A binder for this site on a Paenibacillus HAD-superfamily hydrolase faces a mixed chemical problem: it must cover nonpolar side chains while leaving nearby charges and backbone groups with partners or with water. The binder is a 125-residue nanobody, numbered sequentially rather than by an antibody scheme. All structures and binding effects described here are computed, not measured.

Target: MFFITENNGVDWEGGGNVAIKAIALDFDGLIVDTETASYDSFCELVRSFDLDMPLEVWKEWVGGIQTWQLACDYLDEQLGKPVDREGLHRRHREMYTELIAELDVMPGVKQLLEDARRIGLRVALASSASAAWAVEHIKRCGLIDYFDVLQTRDDAAKVKPDPEIYRKAVEKLGVKPEETIAFEDSLVGTLAAKAAGLSCVAVPNRVTRLFSFDHVDLQLASLADMSLEEIIRTLEQSRASAQG

Starting binder: DVQLVESGGGLVQPGGSLRLSCAASGFLSDNALLGWFRQAPGKEREFIGAILRSTGTKYYAISERGRFTISRDNSKNTLYLQMNSLRPEDTAVYYCAAVNVEVDDNVPASTTMYWGQGTLVTVSS

Here is the predicted structure of the unmutated complex.
């Protein structure tokens, strides 16, 4: 695509004919459901104190306030003494890692990647995690061949919410920021994508949906809710309306 | 542990201005965000804006563009929220938050959120 529209080849530089040429996907919370692994791990920890974590209690904490802090406060109160928060955090992370190793991809992720391939879009992973973590799980899920670029913490000085991860992903893809759609589940990730100049689709999980995502271009409850072509059309329509 | 203490809330008339402060203590990574949220009665907690600690880059919710300004004092580790042209619907508890991002070679990157106790802003004649 050049500076030309379907009519006169005008380049879309602020609502014009900028065609989407790439997508960039987060890993944690977008491709794999880290919230379920976190909850299940915490329930197991609570049971080790001969206590239960009712789903009703957990639901009141699922709001992004500080689920881990509230959970530790709950344990302090139930036990009548302070818990070892560092030790619990380490144990939770160990159980969490084992659980996530058994998880499959989130709904709609594979279809999104298939849609990108069918349309001929370039595809990047853009993760604050190490390659050892993110790429290993991408391989385990059988998704590695969909990705043209694997941008991880290993190739960046700064992680999200700094835009560097996305800026480098876009650079390696050989496209412009305005030609790229980011898919994110979190505040830090969506802020990084927007600061890098990408369009951003937020797909919050149970924890992150309690935040406002007024800074993103589109919010979905699930990637299964819209095809990539529908997402692109929606984003193009929104840009045209905002411009006049 | 990171601790955040908000101050500066109170009663203000519609059209007025108010400046909130948040004193942060404890360890924050260079990649941390410092931000403001609010929660009106019966509503979910709403993002207002944040500042990246390392670069001073500012982020705002689209709905808050133009009336609210986030700033910081690097020497005092203090975050500010300047609120102008206040409206009754701005009545809420305003929370300071810090988002620490932790990275580890053997586990996923994680975020830890720290919240202040909140400060009440009431906009009423």

Each round makes substitutions in the baseline, the best binder so far.

## Round 1: position 107

Is Val107Gly predicted to be better, worse or a tie?

Far better, and it becomes the baseline. Valine, in the binder's CDR3 loop, rests against target Arg93, whereas glycine hydrogen-bonds through its backbone to target Ser130 and Arg153. Removing the branched side chain may help the loop bend toward these partners.

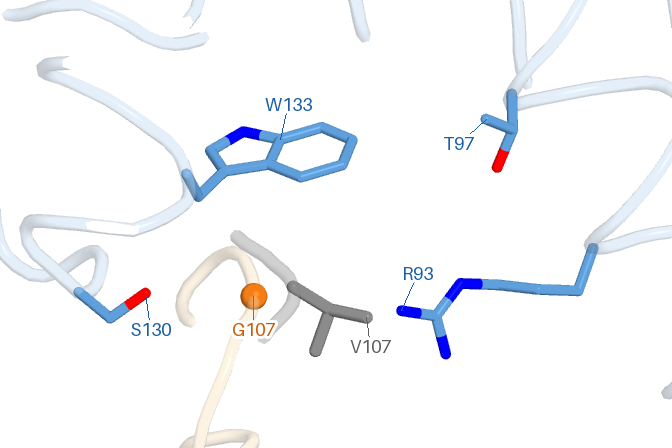
Val107Gly is shown near target Arg93, Ser130 and Trp133, with the old residue gray, the new one orange and the target blue. Each close-up shows one of several predicted models, with close polar atoms joined by dashes; the description keeps to bonds found in a majority of the models.

## Round 2: CDR2 and CDR3

Are Tyr59His, Val103Ala, Gly107Ser and Thr112Ala together expected to raise affinity?

No; a large decrease is expected, so the baseline stays. His59 keeps target Leu191 but loses Ala195, while the alanines give up packing against target Val159 and Gln66. Ser107 trades glycine's backbone bonds for a bond to target Arg93. Any of these losses could contribute.

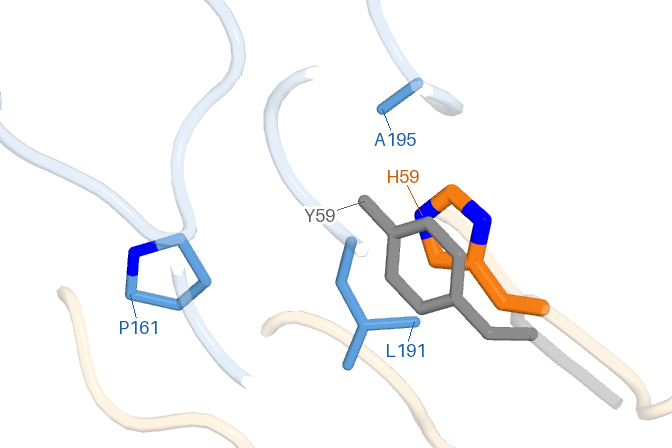
Tyr59His is shown with target Pro161, Leu191 and Ala195.

## Round 3: position 104

Would a colleague be right to expect weaker binding from Asp104Glu?

No, predicted binding is stronger, and the substitution is kept. Aspartate offers only a backbone hydrogen bond to target Arg153. Glutamate forms a salt bridge with target Arg93 and lies against Ile65, so its extra methylene probably supplies the reach this CDR3 position needs.

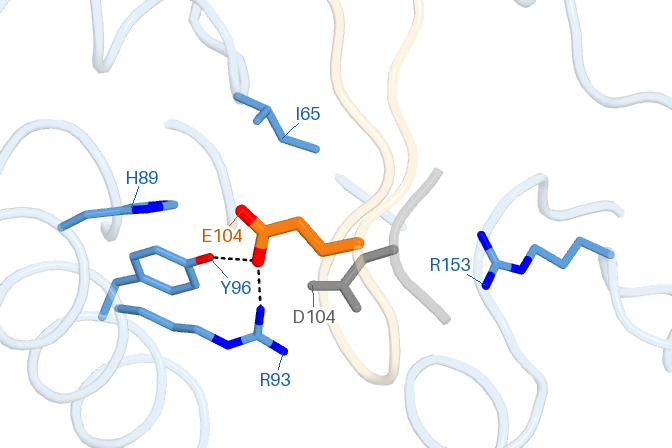
Asp104Glu is shown with target Ile65, Arg93 and Arg153.

## Round 4: CDR2 and CDR3

Good or bad for binding: Leu52Asp, Tyr59Asn, Val101Phe and Ser110Gly?

Very bad, by prediction, and the set is dropped. In the baseline, Leu52 and Tyr59 cover target Pro161, Leu191 and Ala195, Val101 grazes the target, and Ser110 bonds to the backbone of target Ile65. Polar replacements may suit that nonpolar patch poorly, but the variant cannot be placed reliably, so its contacts are unknown.

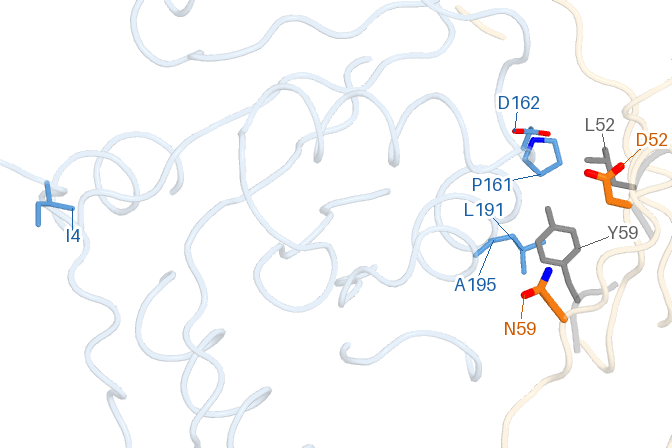
Tyr59Asn and Leu52Asp are shown with target Pro161, Asp162 and Leu191.

## Round 5: CDR2 and CDR3

Better, worse or a tie: Tyr59Val, Val99Ser, Val101Tyr and Val103Thr?

Far worse in the model, so none is kept. Val59 retains target Leu191 but loses Ala195 and tyrosine's hydrogen bond to the Pro161 backbone. Thr103 loses valine's packing against target Arg153 and Val159, and Ser99 remains marginal. Tyr101 gains contact with target Val159, apparently too little to compensate.

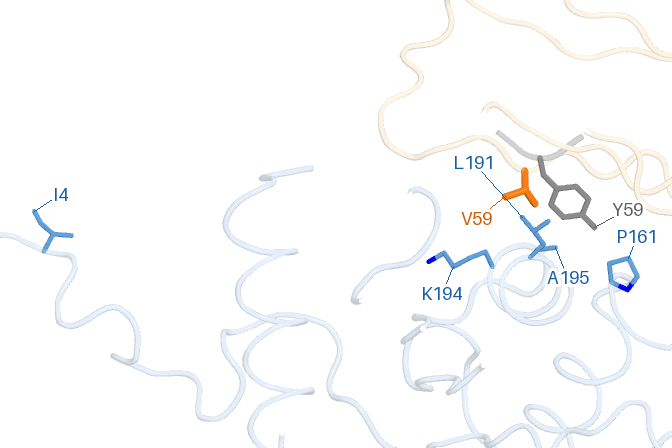
Tyr59Val is shown with target Pro161, Leu191 and Ala195.

## Round 6: along CDR3

Should Val103Ile, Gly107Phe, Ser110Ile and Thr111Tyr increase affinity?

No; little change is expected, and the baseline stands. Ile103 keeps valine's partners, Phe107 meets target Arg93, Tyr96 and Trp133, and Tyr111 hydrogen-bonds to target Ser128 and the Lys160 backbone. However, binder positions 110 and 111 lose their bonds to the backbone of target Ile65 and Gly63. Gains and losses may cancel.

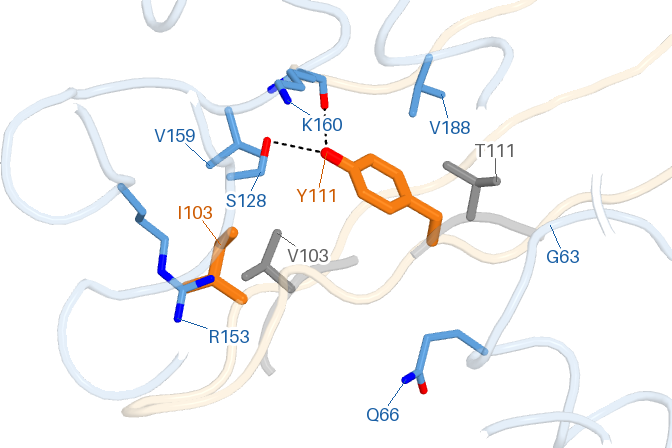
Thr111Tyr and Val103Ile are shown with target Ser128, Arg153, Val159 and Lys160.

## Round 7: position 112

Is a colleague right to think Thr112Ile weakens binding?

Yes, predicted binding is weaker, so threonine stays in CDR3. Both residues touch target Gln66, but isoleucine has no hydroxyl to bond with the backbone of target Thr67. Binder Glu102 also loses its bond to target Gln66, suggesting that a small polar network is disturbed.

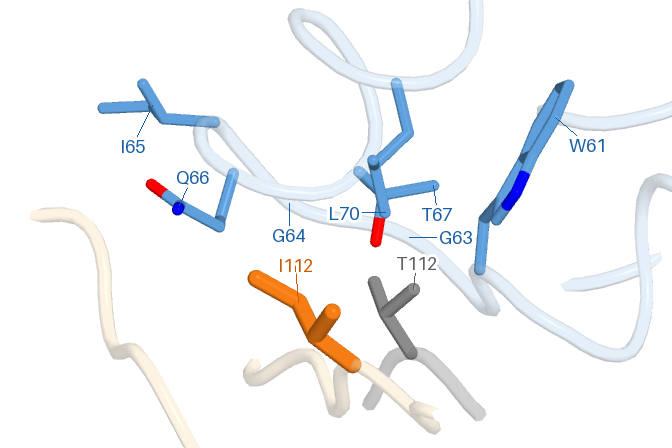
Thr112Ile is shown with target Gln66 and Thr67.

## Round 8: position 102

Is Glu102Asp good or bad for binding?

It is predicted to be very bad and is discarded. This CDR3 glutamate lies along target Ile65 and Gln66 and hydrogen-bonds to the latter, while aspartate holds no lasting contact. Since the charge is unchanged, shorter reach is the likely cause.

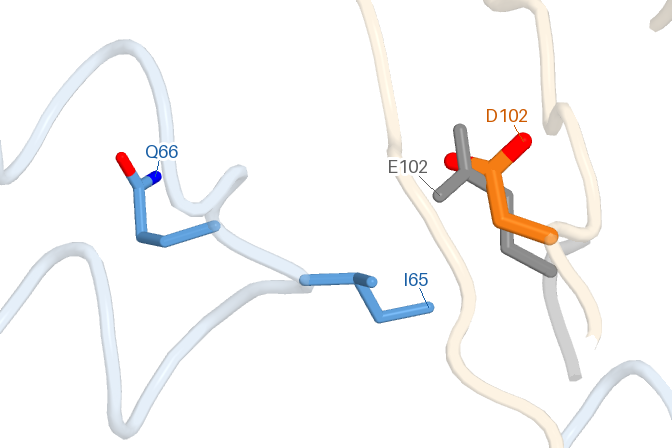
Glu102Asp is shown with target Ile65 and Gln66.

## Round 9: position 113

Does Met113Asp rate as better, worse or a tie?

Worse, as computed, and methionine remains. Met113, late in CDR3, touches target Val62 and pairs backbone to backbone with Trp61. Aspartate instead sits against target Ile65, where a charge probably sheds water without finding a partner.

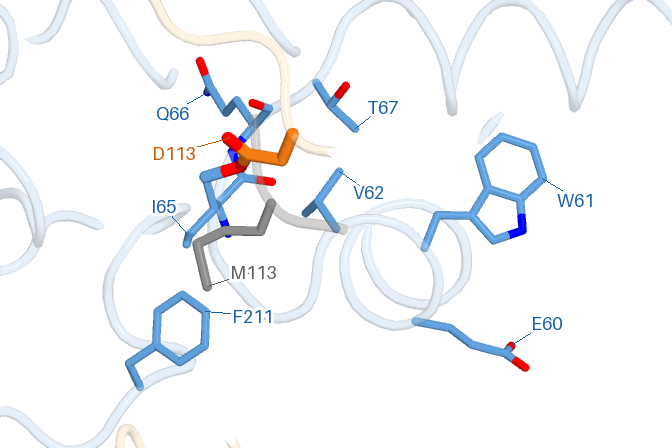
Met113Asp is shown with target Trp61, Val62 and Ile65.

## Round 10: position 59

Is Tyr59Leu expected to increase affinity?

No; a decrease is expected, so CDR2 keeps its tyrosine. Leucine still covers target Leu191 and Ala195 and adds Lys194, but the hydrogen bond to the target's Pro161 backbone goes and the binder shifts. Aliphatic contact alone seems an incomplete replacement for the ring and hydroxyl.

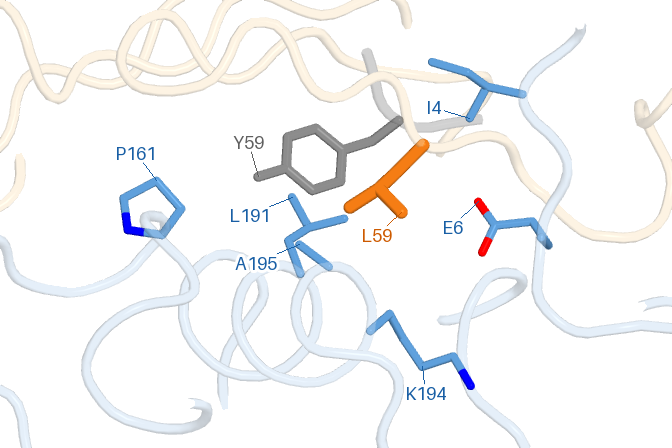
Tyr59Leu is shown with target Pro161, Leu191, Lys194 and Ala195.

## Round 11: CDR2 and CDR3

Would a colleague be right that Tyr59Ala, Val99Ala, Gly107Leu and Thr111Asn weaken binding?

Yes, predicted binding is far weaker, and the set is rejected. The binder docks differently: Ala59 meets target Leu187 in place of tyrosine's partners, Ala99 loses its faint contacts, and Asn111 exchanges target Gly63 and Val188 for Ile65. Leu107 leans on target Arg93 and Tyr96. No single substitution can be blamed.

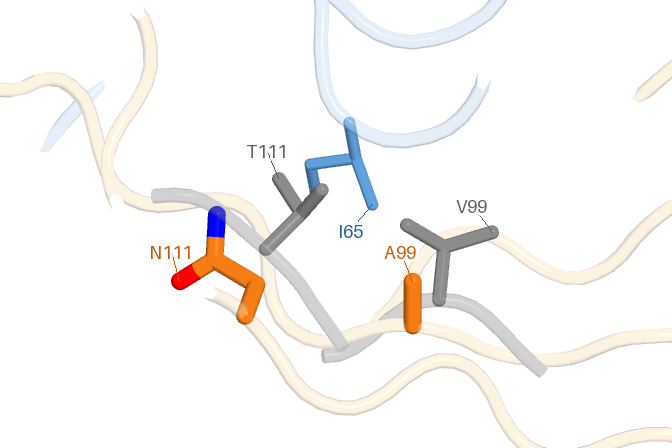
Thr111Asn and Val99Ala are shown near target Ile65, with the old binder laid onto the new pose.

## Round 12: position 33

Good or bad for binding: Leu33Asp?

Very bad in the prediction, so leucine stays. From CDR1, Leu33 spans target Pro161 and Leu191, whereas aspartate reaches only Pro161. Lost packing and a charge on a nonpolar patch are plausible causes.

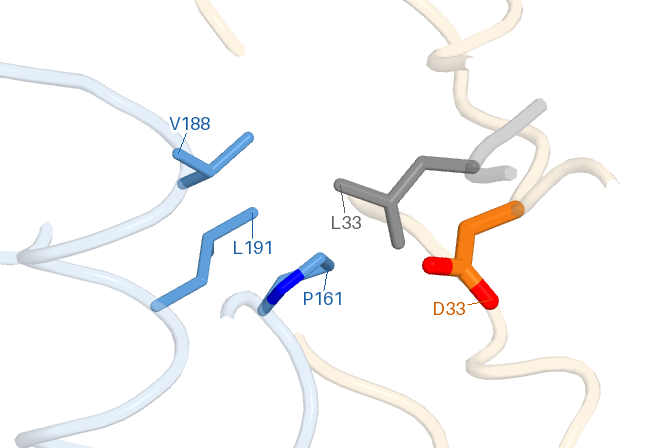
Leu33Asp is shown with target Pro161, Val188 and Leu191.

## Round 13: CDR2 and CDR3

Better, worse or a tie: Arg53Leu, Asn106Asp, Ser110Leu and Thr111Tyr?

Better, by prediction, and all four enter the baseline. Position 53 has no stable contact before or after, Asp106 keeps a backbone bond to target Arg93, and Leu110 lets go of target Gly64 and Ile65. Tyr111 gives up target Gly63 but fits against Ile65, Lys160 and Val188, bonding to Ser128 and the Lys160 backbone.

The binder shifts, its Asp30 gaining a salt bridge to target Lys158 and its Glu102 leaving target Gln66. Tyrosine's combination of packing and hydrogen bonding may help, but it is never tested alone and also appears in the tie of round 6.

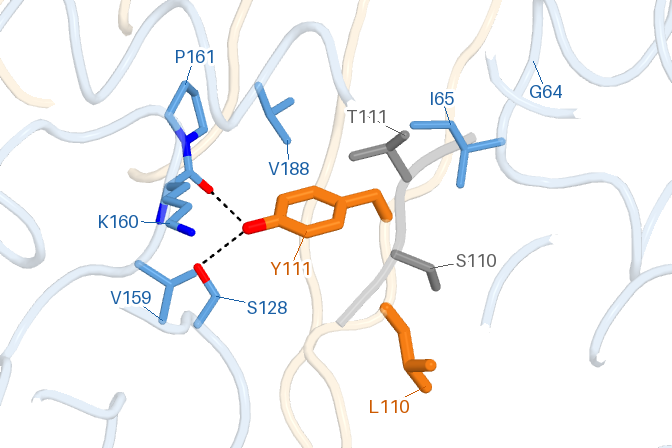
Thr111Tyr and Ser110Leu are shown with target Ile65, Ser128, Lys160 and Val188.

## Round 14: position 103

Should Val103Leu increase affinity?

No; about the same affinity is expected, and valine stays. Both side chains rest on target Arg153 and Val159, so the extra carbon appears to add nothing to this CDR3 contact.

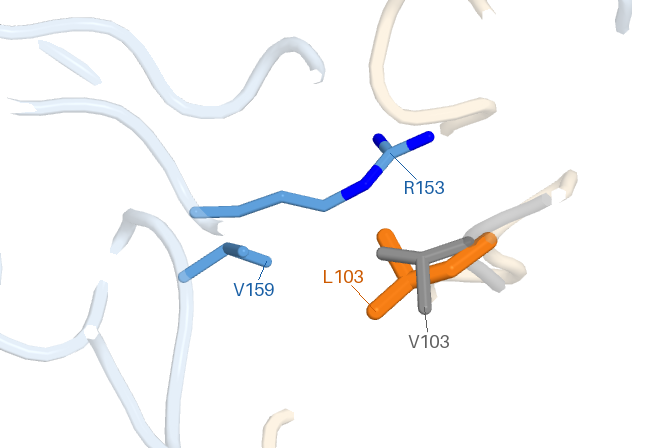
Val103Leu is shown with target Arg153 and Val159.

## What does this target want?

The best design overall comes from round 13 and is predicted to bind far better than the start. It carries Arg53Leu, Asp104Glu, Asn106Asp, Val107Gly, Ser110Leu and Thr111Tyr.

Final binder: DVQLVESGGGLVQPGGSLRLSCAASGFLSDNALLGWFRQAPGKEREFIGAILLSTGTKYYAISERGRFTISRDNSKNTLYLQMNSLRPEDTAVYYCAAVNVEVEDDGPALYTMYWGQGTLVTVSS

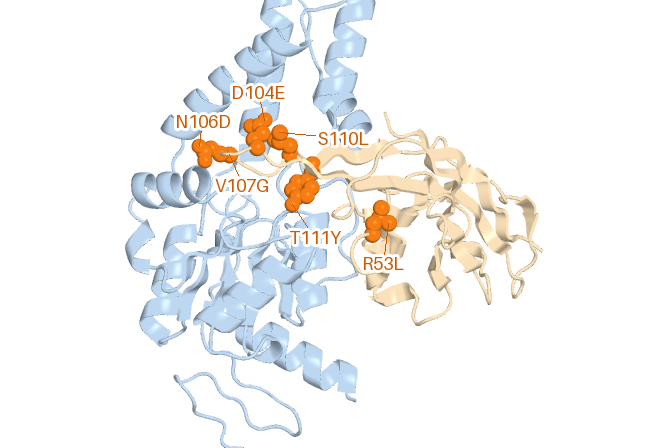
The final complex is shown with the target pale blue, the binder pale orange and the substituted side chains as orange spheres.

The predictions favor nonpolar cover for target Pro161, Leu191 and Ala195, supplied by binder Leu33, Leu52 and Tyr59, with framework Phe37 and Phe47 extending it over target Leu187. In CDR3 they favor Gly107, whose backbone meets target Ser130 and Arg153, and Glu104, long enough to pair with target Arg93. Valine or leucine serves at binder position 103. Binder Tyr111 is well connected, though supported only as part of a group.

They disfavor aspartate at the binder's nonpolar positions 33 and 113, and smaller replacements for its Tyr59. In the baseline tested, they also disfavor shortening binder Glu102 or exchanging the hydroxyl-bearing Thr112 for isoleucine.